Recognition of MJ0540 by an antibody Fv

The site on MJ0540, an uncharacterized protein from Methanocaldococcus jannaschii, poses a problem of mixed chemistry. Its strands and loops set nonpolar side chains among carboxylates, arginines and backbone polar groups, and a binder must compensate for the water it strips from any of the polar ones.

Target sequence: MEEIIDVKNPKEVIEYLNNIDVDEYVEIYFGRVHVEGRLMHYNDGLIRLVHEKYGIIEVEIEKILDDLLELVHSNGEKRVVLRFY

Starting Fv: VH: QVQLVQSGAEVKKPGSSVKVSCKASGYTFTVYWLHWVRQAPGQGLEWIGVIVPQYGETAYNQKFKGRATITADKSTSTAYMELSSLRSEDTAVYYCARGNYDVRLRVPTKQVWGQGTLVTVSS VL: QIQLTQSPSSLSASVGDRVTITCSASSSVGYIYWYQQKPGKAPKAWIYKTSNLESGVPSRFSGSGSGTDYTLTISSLQPEDFATYYCQQRSQLPLTFGGGTKVEIK

Predicted complex (target, then binder):
């Protein structure tokens, strides 16, 4: 099951990240970059993901808001795709 | 069958350290995160921290940062929690608990708890 | 840190009663998890992601809610349901639990 949400204001990603569970899977596309992993925490604008192969990945979400293209969240029941204008 | 088997009860003096073990079986140790939680007598549950066994990466409740150390040994599928500078208020049953997310399948799974380890700190 | 407030802290009920336990979060969370604990035993996972019963949990149990307000309901209390129930949030570290609700026989 996939749900697609079109988001006009990229800052809304911050609210979304505060309401998903730790250990759930997240993918972030910004500019030409793709990062993914299990959410370890999101604090002070910093998201920390645990990738199966590449270890710990940190992204400063507030610094990439203007380049944000998609956030994909998988929680086992559905896959949510936030698309940014 | 998924199991978490913890080390036995301990009696400690204030100022000392305790190290509790948690042996995992019945699943792939590195696929799941492993949490530590404690419960003081007659009290509720308190989260201590988590480890990612694949990498040894940890996160701690700030209350225990500096005193708690969580480690994992992949070769024996065993996690450890060490608490230093013990005080009487650290008297509690300490539990390990497997996280509920299977990273290979990207789905939730059943959370599993160890049987608990009573640590008594007495003057 | 997200605080979870359970209500009531304890209750006495008879077999067959409908029981409702609430869990209120200090800020919005995505999901609430429920545990059942009997004396001398580790907590058991009971309800995951707000409304999904763990395997082996009787259908008389249900969970609901969103945002900050969540409930666990037992439609017809049975003798084996006398226990302490805890809610938990997993949206933010540190992970936190409610203070518990002890369900006792009347």

All structures and outcomes described here are computed predictions, plausible but untested by experiment. Binder residues are labelled heavy or light, and unlabelled residues belong to the target. Numbering runs sequentially along each chain and follows no antibody scheme. Each variant is made from, and compared with, the parent sequence, meaning the best design so far.

Variant 1. Heavy V103→N replaces a CDR-H3 valine resting on R38, and light L93→Q a CDR-L3 leucine resting on V22. For this pair, predicted binding is lower. The asparagine only grazes R38 and E52, while the glutamine leaves V22 to hydrogen-bond with the M40 backbone. The amides may not repay the lost nonpolar contact, and neither is kept.

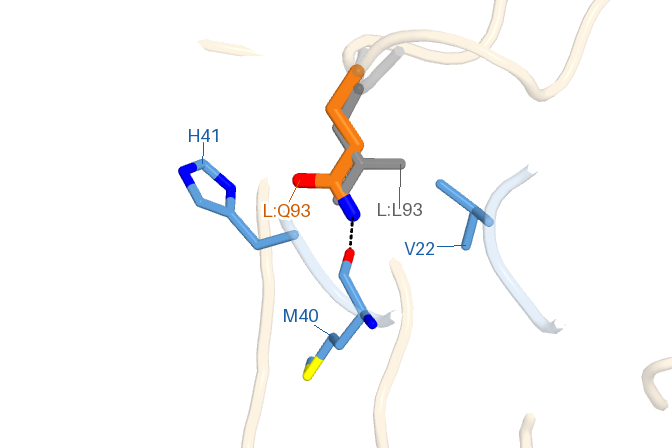
Light L93→Q beside V22, M40 and H41, with the old side chain gray, the new one orange and target residues blue. Here and below, any dashes link polar atoms that lie close in one sampled model; some don't hold up in repeat predictions, and the text doesn't count them.

Variant 2. Heavy V52→W enlarges a CDR-H2 residue touching V50, and light L93→Y replaces the leucine on V22. Their computed effect on binding is a large reduction. The tryptophan meets M40 instead of V50, the tyrosine touches V22 and H41, and heavy W33 loses both M40 and V50. Crowding of that existing ring is a plausible cause, though the replacements are not tested separately.

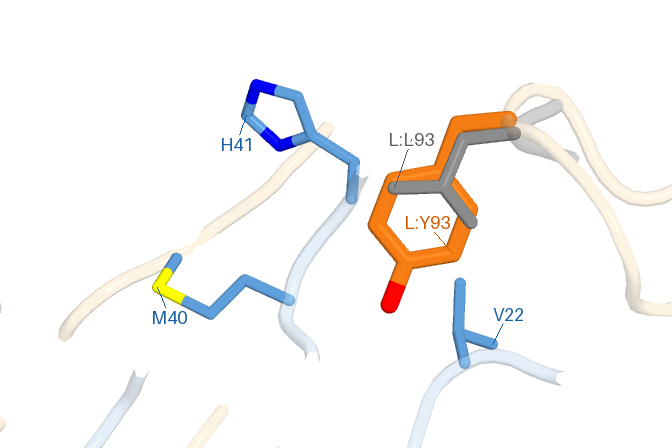
Light L93→Y with V22, M40 and H41.

Variant 3. Heavy V103→Y alters the contact with R38, while light R90→Y replaces a CDR-L3 arginine that lies against D21 and pairs backbones with V22. The resulting complex is likely about as tight as the parent's. Heavy Y103 reaches Y25, R38 and E52, and light Y90 preserves the backbone bond. Heavy R106 loses its salt bridge to E36, so gains and losses may cancel. The parent stands.

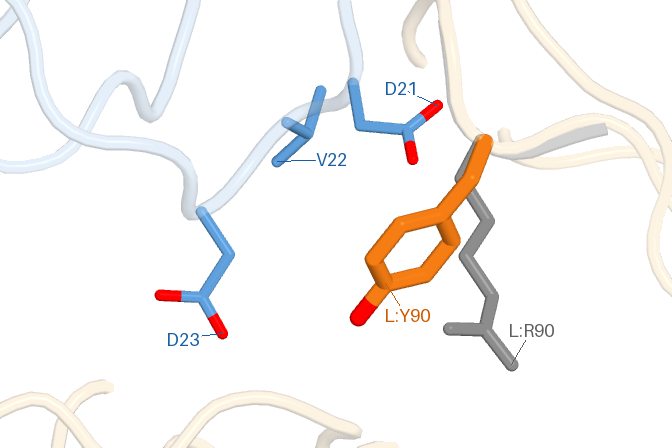
Light R90→Y with D21, V22 and D23.

Variant 4. Light Y33→L removes a CDR-L1 ring hydrogen-bonded to D21, and light R90→N shortens the residue against D21 and V22. In the model, they make for an essentially unchanged binder, and neither is kept. The leucine finds no stable partner, while the asparagine retains the backbone pairing and adds a hydrogen bond to the V22 backbone. That pairing needs no particular side chain, which may explain the tolerance at light position 90.

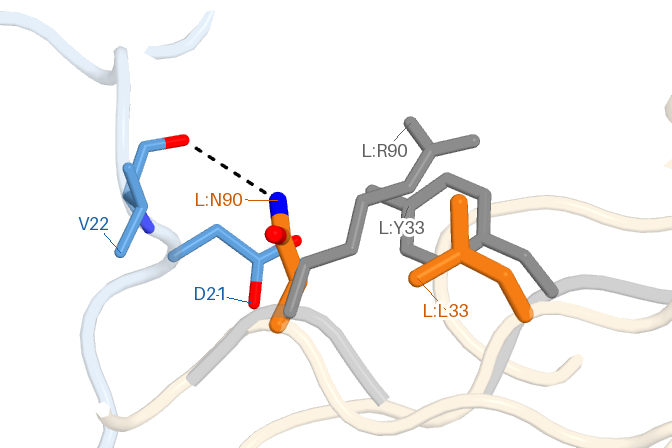
Light R90→N and light Y33→L with D21 and V22.

Variant 5. Heavy W33→H shrinks the CDR-H1 ring spanning V22, D23, R38, M40 and V50, and heavy Y101→R replaces a CDR-H3 ring on D23 and R38. Predicted affinity falls sharply. The histidine hydrogen-bonds to D23 and R38 but misses the three nonpolar residues, and the arginine scarcely reaches R38. Lost hydrophobic burial and charge repulsion could both contribute.

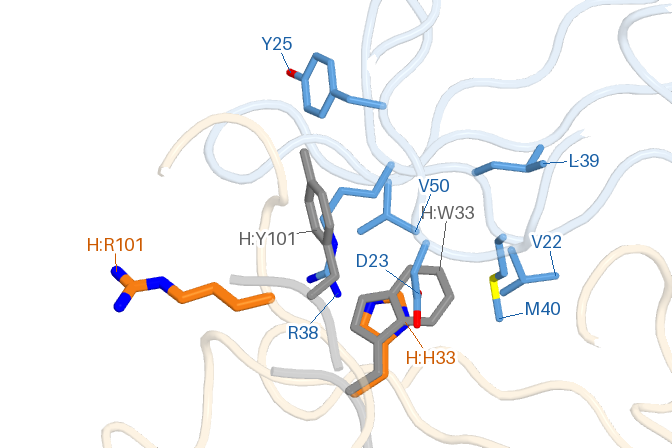
Heavy W33→H and heavy Y101→R with V22, D23, R38, M40 and V50.

Variant 6. Heavy W33→Y alone changes the ring lying across that same patch. For this replacement, predicted binding is higher, and the variant becomes the parent sequence. The tyrosine gives up M40 but still covers V22, D23, R38 and V50, and it hydrogen-bonds to the backbones of R38 and L39. Heavy N100 and heavy Y101 also gain backbone bonds to D23. The benefit probably comes from adding polar bonds while retaining most of the packing.

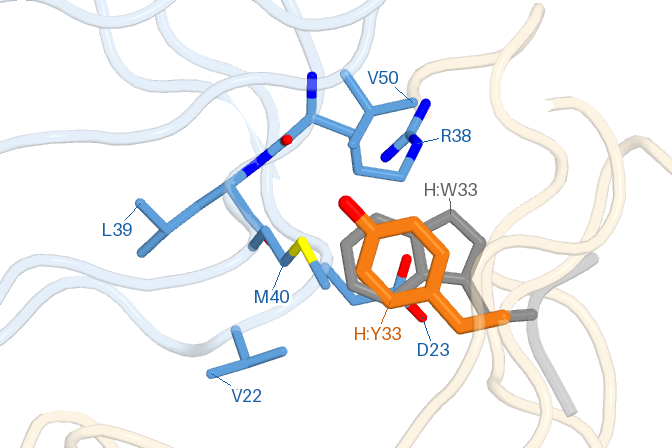
Heavy W33→Y with V22, D23, R38, L39, M40 and V50.

Variant 7. Light L93→H replaces a leucine that now touches V22 and H41. The modelled effect on binding, judged against the new parent, is a reduction. The histidine keeps H41 and forms hydrogen bonds with M40 and N43, but loses V22, as does heavy Y33. Polar bonds seem a poor substitute for leucine's nonpolar fit here.

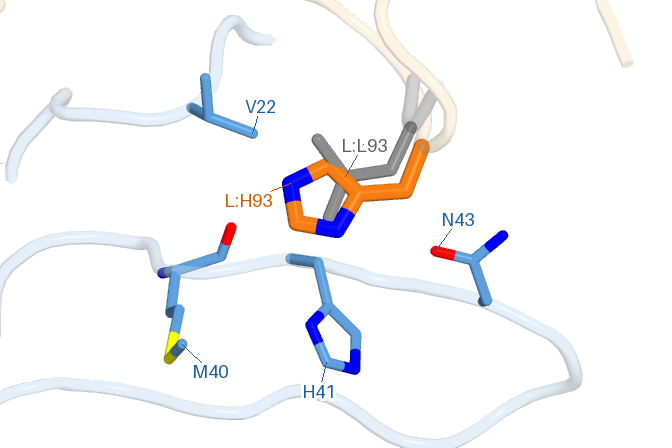
Light L93→H with V22, M40, H41 and N43.

Variant 8. Heavy V103→P replaces the valine on R38 and E52, and light Q92→H a CDR-L3 glutamine that brushes N18. This complex is expected to be about as stable as the parent's, and the pair is set aside. The proline keeps R38, and the histidine settles against N18 and bonds to its backbone. The loss of two CDR-H3 backbone bonds to D23 may offset that gain.

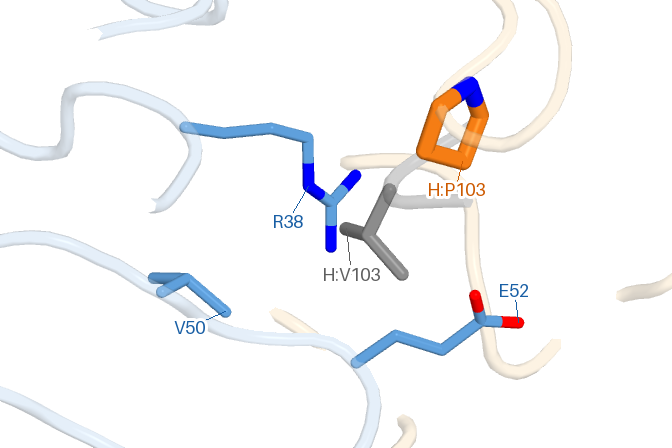
Heavy V103→P with R38, V50 and E52.

Variant 9. Heavy Q54→K and heavy Y55→F alter CDR-H2. The glutamine bonds to the E52 backbone, while the tyrosine touches V50, G55 and I56 and bonds to the backbones of H51, E52 and G55. Together they make for a binder of similar predicted strength, and the parent is retained. The lysine adds a salt bridge to E52, and the phenylalanine lies along V50 and E52 through G55 without hydrogen bonds. These contacts may compensate for the missing hydroxyl.

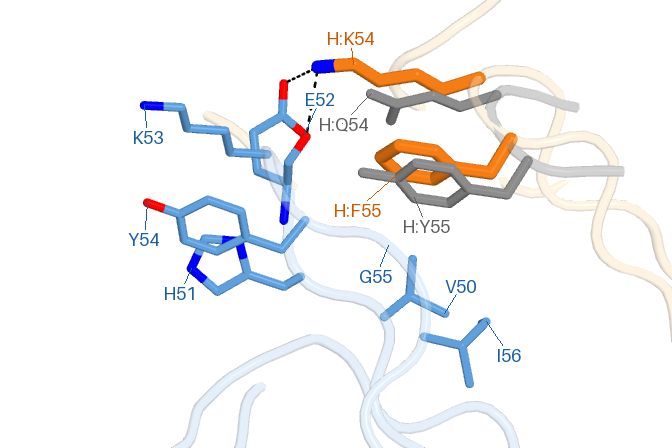
Heavy Q54→K and heavy Y55→F with V50 through I56.

Variant 10. Light S91→I replaces a CDR-L3 serine hydrogen-bonded to D21, and light L93→V shortens the leucine on V22 and H41. Computed affinity falls. The isoleucine contacts N18 through D21 without the serine's bonds, the valine no longer reaches V22, and CDR-L1 loses two bonds to N19. Covering polar groups without pairing them may be costly, as may the shorter reach.

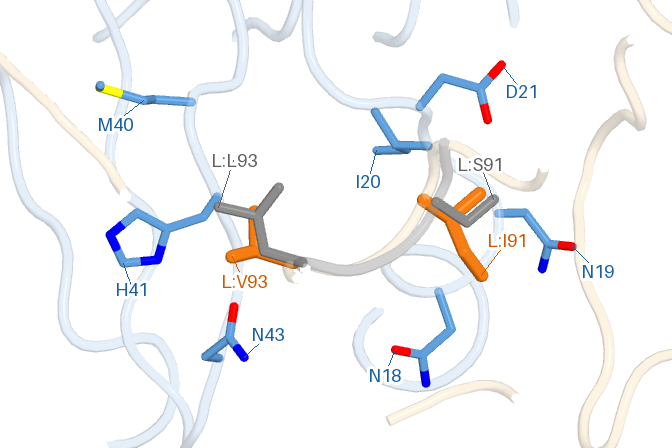
Light S91→I and light L93→V with N18 through D21, M40, H41 and N43.

Variant 11. Heavy N100→D replaces a CDR-H3 residue whose backbone bonds to D23, and heavy R104→E one that leans on E52. For these replacements, predicted binding is lower. The aspartate hardly meets D23, and the glutamate brings its charge close to E52. Repulsion between carboxylates is the likely explanation.

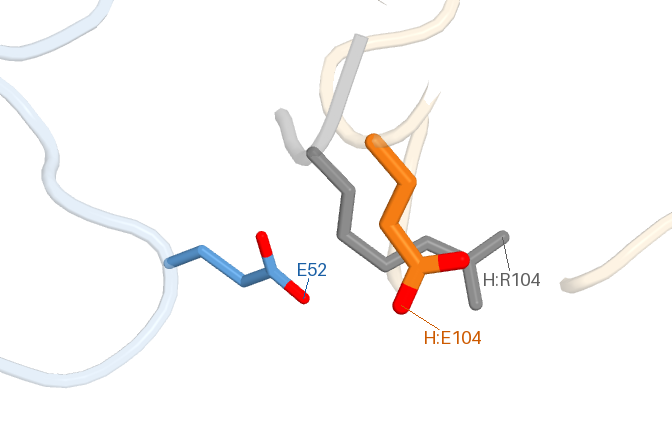
Heavy R104→E with E52.

Variant 12. Heavy Y33→W replaces the tyrosine bonded to the R38 and L39 backbones, and heavy V103→P the valine on R38 and E52. Their predicted effect is a slight improvement, and both enter the parent sequence. The tryptophan trades those bonds for renewed contact with M40, the proline rests on R38, and heavy Y101 gains bonds to the Y25 and S74 backbones. Only the proline now distinguishes this design from the start, so it appears useful alongside tryptophan, perhaps by restraining CDR-H3. Variant 8 suggests that this benefit depends on context.

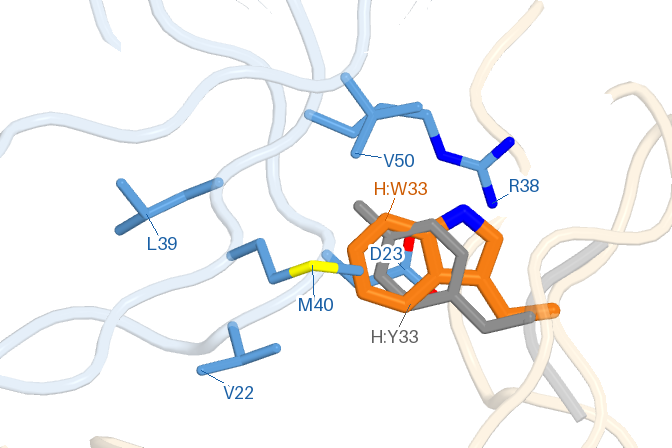
Heavy Y33→W with V22, D23, R38, L39, M40 and V50.

Variant 13. Heavy Y55→F replaces the tyrosine touching V50 and G55 and bonded to the H51 and E52 backbones, while heavy P108→R replaces a CDR-H3 proline skimming N75 and G76. The complex is likely slightly tighter than the parent's, and both are carried forward. The phenylalanine covers V50, E52, K53 and G55, while the arginine pairs backbones with G76 and forms a salt bridge to E77. That new attachment may supply the gain, although neither replacement is tested alone against this parent.

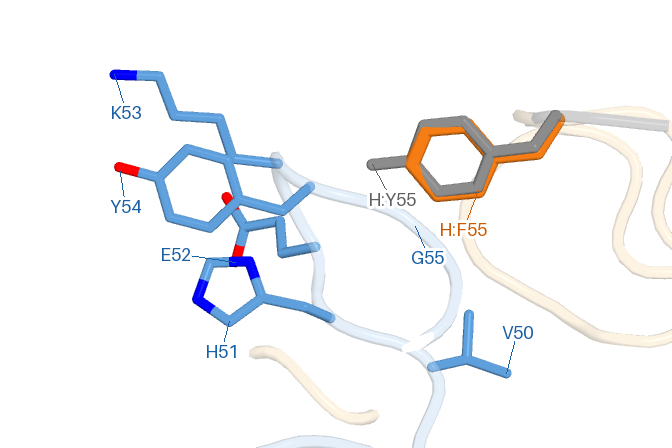
Heavy Y55→F with V50 through G55.

Variant 14. Heavy V31→Q changes a CDR-H1 residue whose backbone bonds to R38, and light Y31→R a CDR-L1 ring in faint contact with N19, D21 and N75. They make for a worse binder in the model. The glutamine keeps the backbone bond and the arginine forms salt bridges with D21 and E24, so the local contacts do not explain the result. The cost may lie with heavy Y101, which loses its hold on D23, E24 and the Y25 backbone.

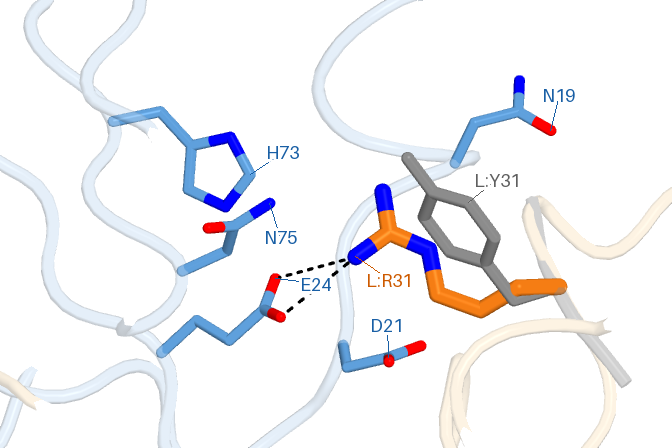
Light Y31→R with N19, D21, E24 and N75.

Variant 15. Heavy P103→V removes the proline on R38, and heavy R108→P the arginine attached to G76 and E77. With these reversions, predicted affinity falls. The valine touches Y25 and R38, the proline merely rests on G76, and heavy Y101 again loses contacts with D23, E24 and Y25. Both the missing salt bridge and an altered loop shape may matter.

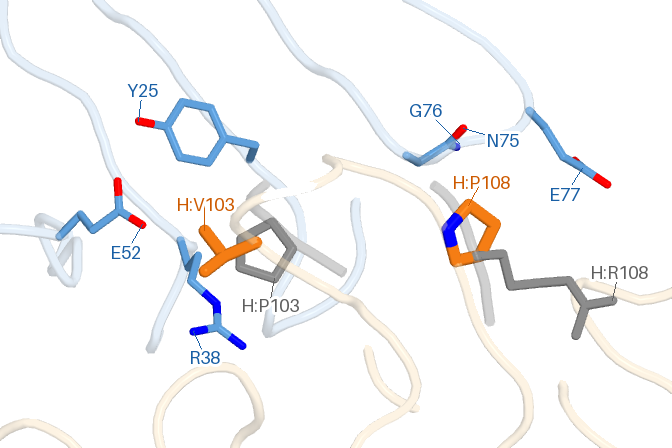
Heavy P103→V and heavy R108→P with Y25, R38, G76 and E77.

The best design is variant 13, which carries heavy Y55→F, heavy V103→P and heavy P108→R and is predicted to bind far better than the starting Fv.

Final sequence: VH: QVQLVQSGAEVKKPGSSVKVSCKASGYTFTVYWLHWVRQAPGQGLEWIGVIVPQFGETAYNQKFKGRATITADKSTSTAYMELSSLRSEDTAVYYCARGNYDPRLRVRTKQVWGQGTLVTVSS VL: QIQLTQSPSSLSASVGDRVTITCSASSSVGYIYWYQQKPGKAPKAWIYKTSNLESGVPSRFSGSGSGTDYTLTISSLQPEDFATYYCQQRSQLPLTFGGGTKVEIK

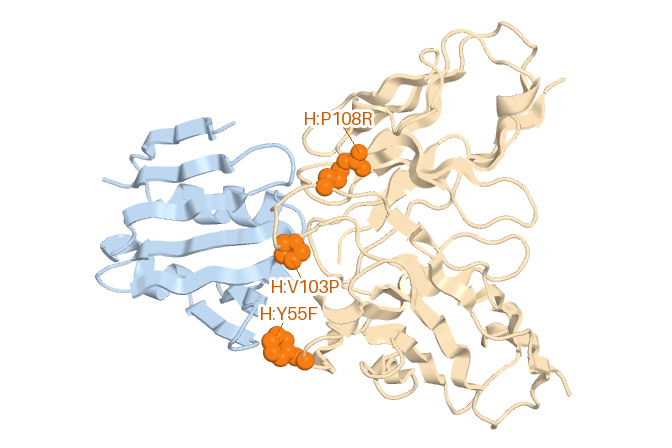
The final complex, with the target pale blue, the binder pale orange and side chains that differ from the start as orange spheres.

The predictions favor a large aromatic residue, tryptophan or tyrosine, at heavy position 33 over D23, R38 and V50, and a ring at heavy position 55 that need not carry a hydroxyl. In CDR-H3, they favor heavy Y101 along D23 through Y25, heavy P103 against R38 and heavy R108 within reach of E77. On the light chain, they favor retaining the hydrogen bonds to N19 and D21, the backbone pairing at light position 90, and leucine at light position 93, since every variant replacing that leucine fares worse.

The cautions come mostly from paired replacements and are therefore less certain. The predictions disfavor bulk at heavy position 52, a small polar ring at heavy position 33, and acidic side chains facing D23 or E52. Added hydrogen bonds and salt bridges appear to be of little value when established packing is lost in exchange.